Engineer: The target is the putative Se/S carrier protein-like domain-containing protein from Anaerocolumna.

Target sequence: MDYYLITFSSTHAAMAAQKFLKDKIHFYVMPTLREISNSCGISLKINDSAYEEIMEAIKDFPINHGMYKIYLITPSEIKVMN

Starting minibinder: LSEEEIEEAVFRARTIARERGYDDPEVRAFVRRYRRFLRFINENGLASELGFDASSRKKLEFFFDLFIQTIENDPDISFEDLLEIFVDAWANNQ

Structure prediction before any mutation:
Amino acid sequence: MDYYLITFSSTHAAMAAQKFLKDKIHFYVMPTLREISNSCGISLKINDSAYEEIMEAIKDFPINHGMYKIYLITPSEIKVMN
Amino acid sequence: LSEEEIEEAVFRARTIARERGYDDPEVRAFVRRYRRFLRFINENGLASELGFDASSRKKLEFFFDLFIQTIENDPDISFEDLLEIFVDAWANNQ
């Protein structure tokens, strides 16, 4: 089953994002996939929203855009979307 | 959490850390810090609110993986911030 994963470059960015997104989009917290490097260990899994909805939800989050990445996770690949 | 439950969680955490490929010094350091964190959770009266269940391997694996991944990437994180992460993760995952 395909899903999106939002990863963060710092723990505090991940904590702030959870609070910011809590009332904007549905997500699950999970440990970051070990295949993903240069990321803190906390990620947000989203399996019921389109990429465009995720981008709309996070666009006003007051953080440098380089502090997070959005991946499409499929059985065959991990693809950077932003 | 009883002392028995903490030690069971720590024993299983040791097993998980070895399965993840950490060496003996790393495993001992992670486990020692995890034990202190579990006691901290207990002192703040939040163990039951987190749904902590020492008998469930799946739940232990989730919490310990989150613990390891967090402190590996933020080794100076306070227990207060770490607890906030766990509480938020549990609440968001319900």

Analyst: Every structure and every effect on binding discussed here is computed rather than measured.

Engineer: The first variant is N92E. Binder Asn92, in helix 5, hydrogen-bonds to target Gln18 and rests against Phe27. Does the binder attach better after the edit?

Analyst: No, it is predicted to attach far less well, so the starting design remains the reference, our best so far. No reliable bound arrangement emerges. Glutamate may be costly here because it brings a charge and, unlike an amide, cannot donate a hydrogen bond.

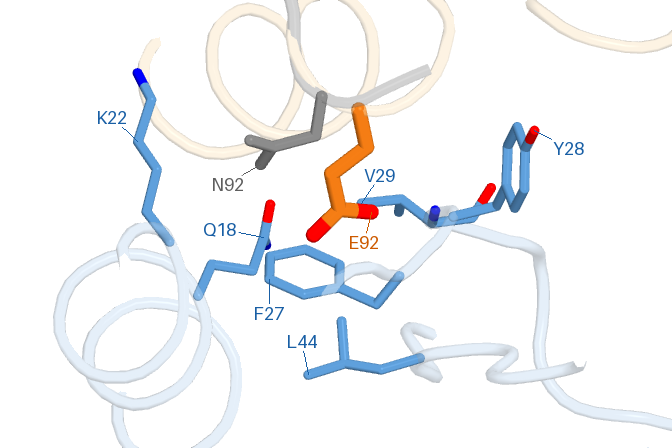
N92E overlaid on the reference pose near target Gln18 and Phe27, with the old side chain gray, the new one orange and target residues blue. Throughout, dashed lines are the polar contacts of just the one model drawn; the description keeps to bonds found in a majority of the models.

Engineer: Binder Trp90, also in helix 5, has no lasting contact with the target. What does W90H do to the strength of the complex?

Analyst: It strengthens it greatly in the prediction, and this variant becomes the reference. His90 makes no steady contact either, so the contacts don't explain the gain.

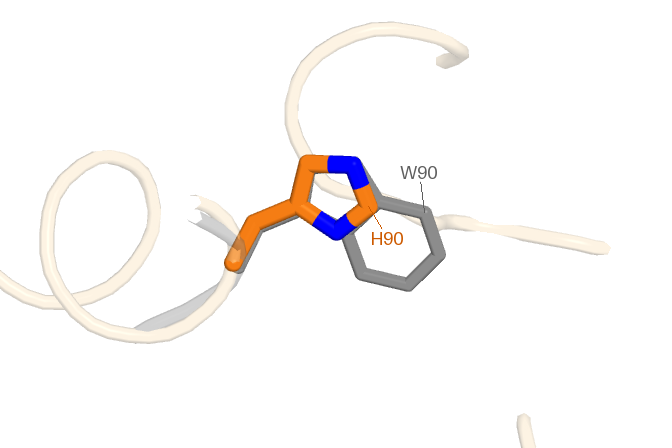
W90H, with no target residue close enough to draw.

Engineer: Binder Asn93, late in helix 5, lies against target Tyr28 and Val29 and hydrogen-bonds to the Val29 backbone. Quick check on N93A: gain, loss, or wash?

Analyst: A large predicted loss, with no dependable placement on the target. Alanine's methyl group cannot form that hydrogen bond and offers less surface for packing, which probably removes an anchor.

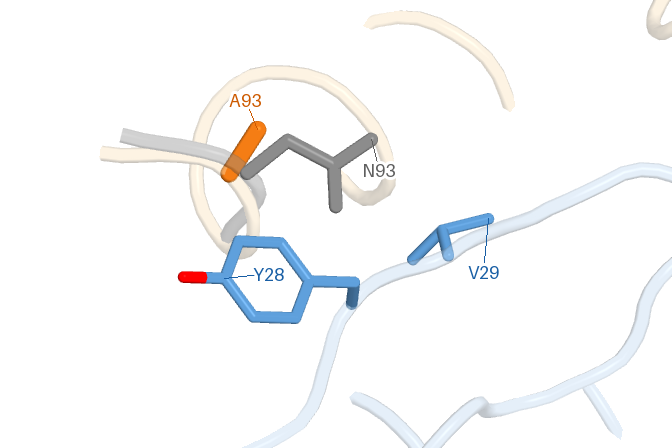
N93A overlaid on the reference pose beside target Tyr28 and Val29.

Engineer: N93E puts a longer, charged side chain at that same contact with target Tyr28 and Val29. Does the binder hold on better?

Analyst: No, its modelled hold is far weaker, and its position is uncertain. Polarity alone seems insufficient: the target strand may need asparagine's hydrogen-bond donor, which glutamate and alanine side chains both lack.

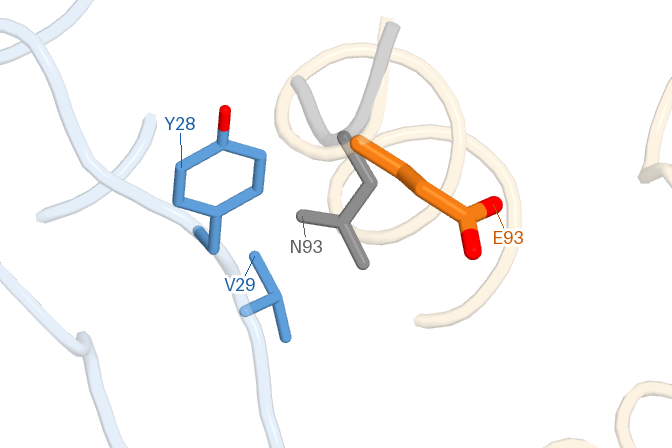
N93E overlaid on the reference pose beside target Tyr28 and Val29.

Engineer: Binder Asp65, in helix 4, sits against target Pro31, while binder Ile77, in a loop, grazes target Thr11. How does D65P/I77V affect the complex?

Analyst: It is predicted to weaken it. Pro65 only brushes target Pro31, Val77 has no steady contact, and binder Tyr22 loses its hydrogen bond to target Arg34. New contacts from binder Leu66 to target Ile42 and binder Asp81 to target His12 don't compensate. Proline may disturb the helix, but the two edits' effects aren't separated.

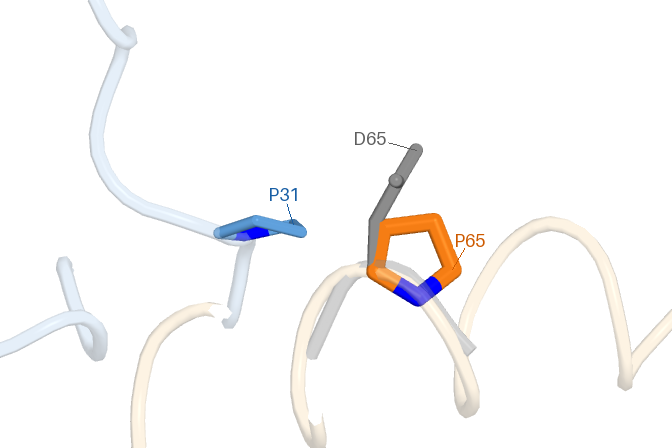
D65P beside target Pro31.

Engineer: N92W replaces the binder asparagine that meets target Gln18 and Phe27. Gain, loss, or wash?

Analyst: A large computed loss. Tryptophan lies against target Lys22, Phe27 and Val29, but the hydrogen bond to Gln18 goes, as does a salt bridge from binder Asp88 to target Lys19. Extra bulk apparently cannot replace a well-placed amide.

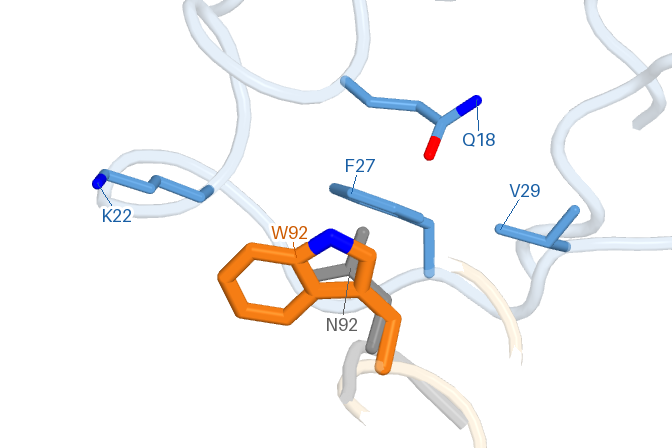
N92W among target Gln18, Lys22, Phe27 and Val29.

Engineer: D65R reverses the charge where binder Asp65 touches target Pro31. Is attachment better?

Analyst: No, it is expected to be weaker. Arg65 hardly reaches Pro31, and binder Tyr22 again loses its bond to target Arg34. Asp65 forms a salt bridge with that arginine in the starting design, so a negative charge may suit this spot, and both proline and arginine remove it.

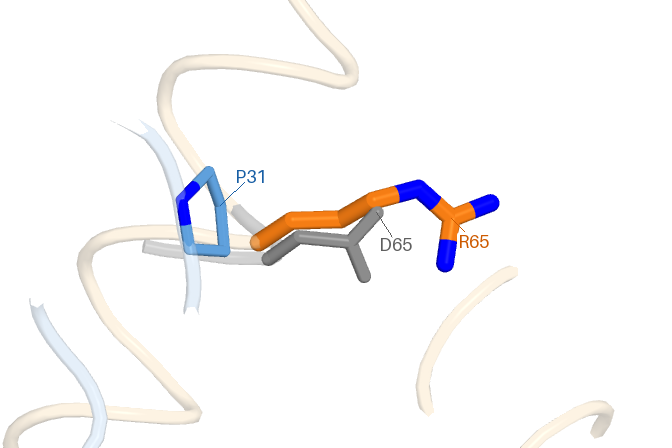
D65R beside target Pro31.

Engineer: D65L/N93V makes two binder positions hydrophobic: Asp65, on target Pro31, and Asn93, on target Tyr28 and Val29. What happens to the strength of the complex?

Analyst: Predicted strength drops sharply, and no trustworthy pose remains. Valine cannot make the side-chain hydrogen bond to the target's Val29 backbone, which fits the other losses at binder position 93, though Leu65 may contribute.

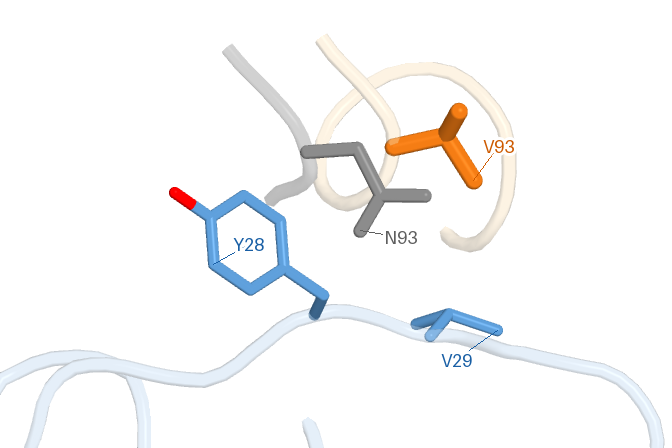
N93V beside target Tyr28 and Val29.

Engineer: Binder Leu66, in helix 4, presses on target Pro31. Is L66R a gain, a loss, or a wash?

Analyst: A large loss by prediction, without a credible docked structure. The target's nearby Val29, Pro31 and Ile42 are nonpolar, so burying a long, charged side chain there is probably expensive.

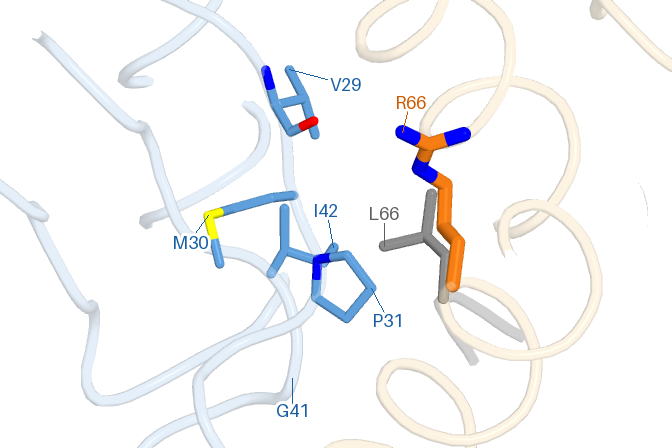
L66R overlaid on the reference pose near target Val29, Pro31 and Ile42.

Engineer: Binder Asn73, at the end of helix 4, touches target Cys40. Does the binder attach better with N73R?

Analyst: Yes, it is predicted to attach better, and N73R joins W90H in the reference. Arg73 lies against target Thr32 and Cys40 and hydrogen-bonds to the backbones of Ile36 and Ser39, plus the Ser39 side chain. Its reach and multiple donors seem well matched to this loop's oxygen atoms.

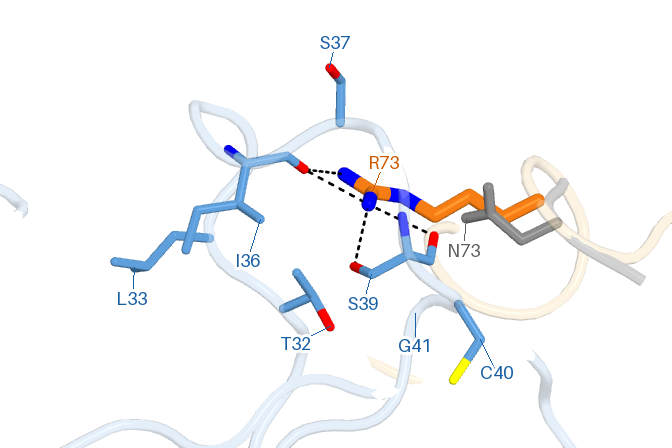
N73R among target Thr32, Ile36, Ser39 and Cys40.

Engineer: Binder Asn42, in helix 2, makes no consistent target contact. What does N42R do to the complex?

Analyst: Nothing notable in the prediction, so the edit isn't kept. Arg42 doesn't engage the target either, presumably because it lies too far away.

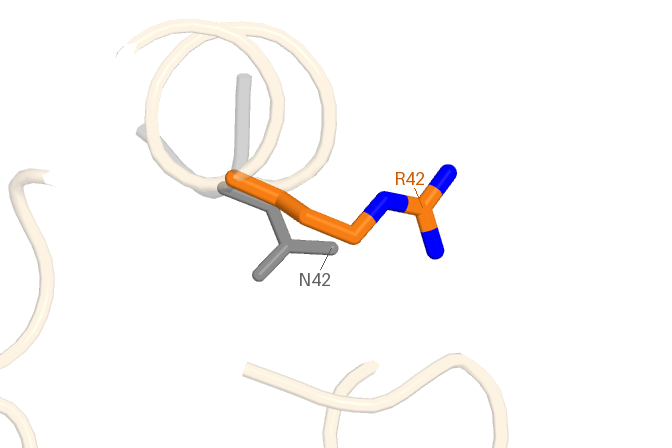
N42R, with no target residue close enough to draw.

Engineer: R73T shortens the binder arginine that contacts target Thr32, Ile36, Ser39 and Cys40. Gain, loss, or wash?

Analyst: A modelled loss. Thr73 still touches target Cys40 and bonds to the Gly41 backbone, while binder Asp74 gains packing against target Thr11. Like asparagine, threonine is probably too short to reproduce arginine's network across the loop.

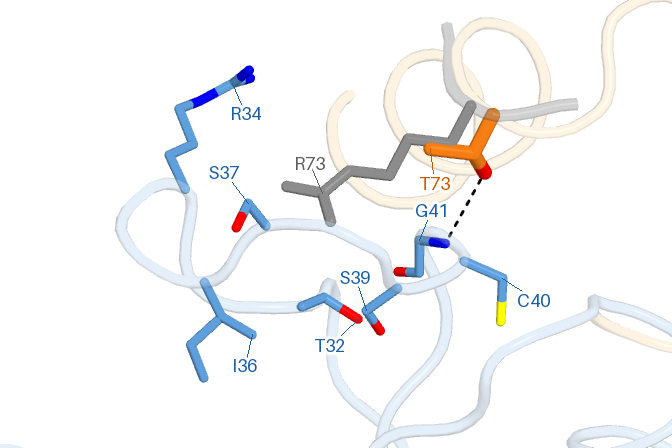
R73T near target Thr32, Ser39, Cys40 and Gly41.

Engineer: Binder Gln69, in helix 4, rests on target Pro31, Arg34 and Gly41, and binder Asn92 meets target Gln18 and Phe27. Does Q69S/N92Q improve attachment?

Analyst: Yes, computed attachment improves, and both edits enter the reference. Ser69 stays against target Pro31 and Gly41 and adds a hydrogen bond to the Gly41 backbone. Gln92 bonds to the backbone of target Phe27 and packs against Phe27 and Val29.

Elsewhere, binder Asp88 gains a backbone hydrogen bond to target Gln18, binder Arg20 no longer crowds the like-charged target Arg34, and binder Phe62 loses contact with target Val29. The new bonds and reduced repulsion may explain the gain, but neither edit can take sole credit.

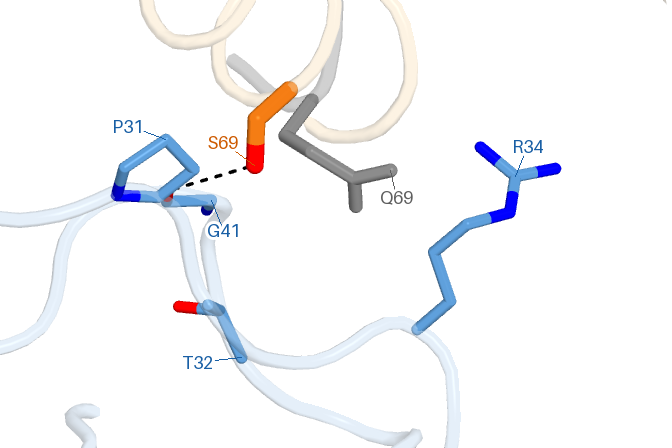
Q69S near target Pro31, Thr32, Arg34 and Gly41.

Engineer: Binder Asp23, in a loop, has no steady target contact, and binder Thr70, in helix 4, skims target Gly41 and Ile42. What does D23S/T70I do to binding strength?

Analyst: Predicted strength is about the same, so the reference stands. Ser23 remains out of contact. Ile70 settles against target Gly41 and Ile42, and binder Arg73 adds a bond to the target's Cys40 backbone, but binder Tyr22 loses its bond to target Arg34. These changes may cancel.

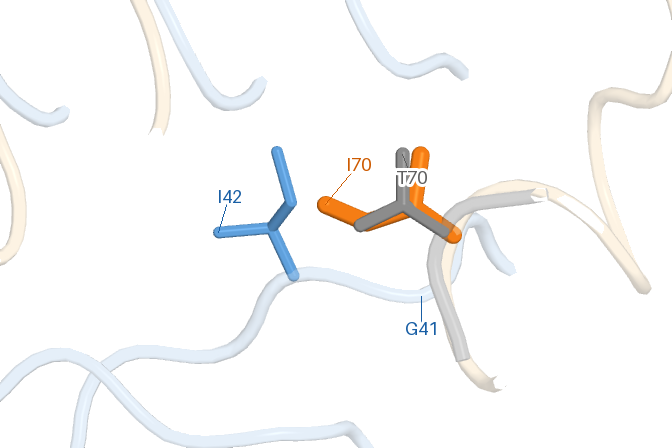
T70I beside target Gly41 and Ile42.

Engineer: Binder Asp74, in a loop, hydrogen-bonds to target Thr11. Binder Glu84, in helix 5, touches target Met15 and forms a salt bridge with Lys19. Gain, loss, or wash for D74L/E84P?

Analyst: A large predicted loss, leaving the binder's placement unresolved. Neither new side chain can make those polar interactions, and proline may distort helix 5. Either edit, or both, could be responsible.

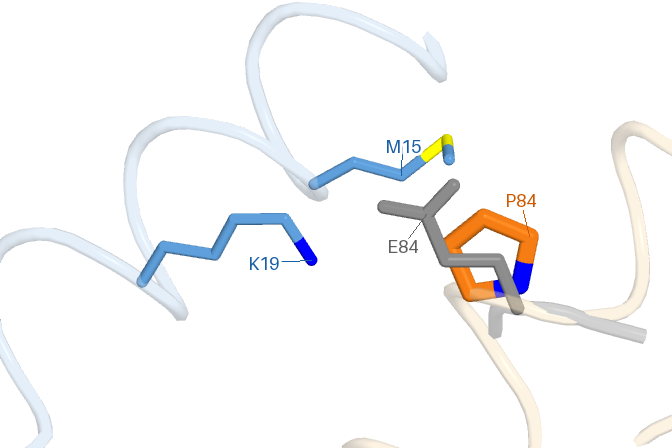
E84P overlaid on the reference pose near target Met15 and Lys19.

Engineer: Binder Arg73 now bonds to target Leu33, Ile36 and Ser39, and binder Asn93 still bonds to target Val29. Does the binder attach better after R73V/N93E?

Analyst: No, it is expected to attach far less well, and no convincing pose appears. N93E is already strongly unfavorable alone. Valine cannot make arginine's bonds to the loop, but its share of the loss is unclear.

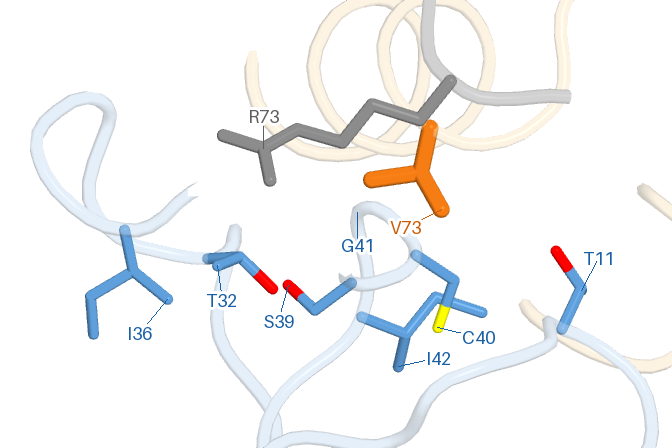
R73V overlaid on the reference pose near target Thr32, Ile36, Ser39 and Cys40.

Engineer: Which design is best overall?

Analyst: The one carrying Q69S/N73R/W90H/N92Q. It is predicted to bind far better than the start, with a confidently modelled interface.

Final sequence: LSEEEIEEAVFRARTIARERGYDDPEVRAFVRRYRRFLRFINENGLASELGFDASSRKKLEFFFDLFISTIERDPDISFEDLLEIFVDAHAQNQ

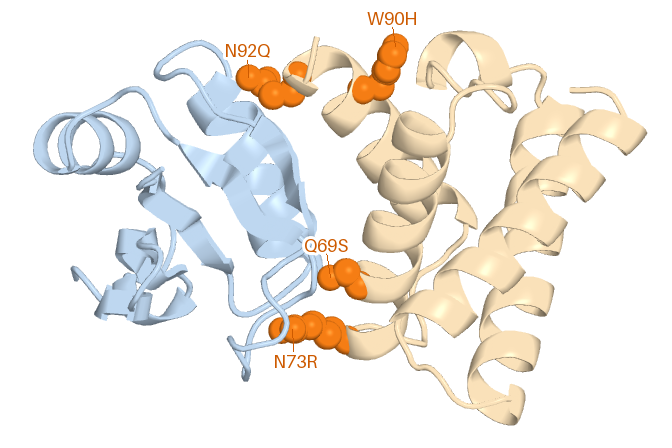
The whole final complex, with the target pale blue, the binder pale orange and side chains that differ from the start as orange spheres.

Engineer: What does this target want from a binder?

Analyst: The predictions favor a nonpolar center ringed by polar contacts, mostly from helices 4 and 5. Binder Leu66, Ile85 and Ala89 together cover target Met15, Val29, Pro31 and Ile42. The binder's acidic Asp74 and Asp81 meet target Thr11 and His12, its Glu84 and Asp88 pair with target Lys19, and its Glu72 and Tyr22 engage target Arg34.

They also favor side chains that bond to the target's backbone: a long arginine at binder position 73, asparagine at 93, and serine at 69 together with glutamine at 92. Aspartate is preferred at 65, and histidine over tryptophan at 90, the latter for reasons the contacts don't reveal. They argue against replacing Asn93, placing glutamate or tryptophan at 92, putting arginine at 65 or 66, shortening Arg73 and, less certainly, introducing proline into the interface helices.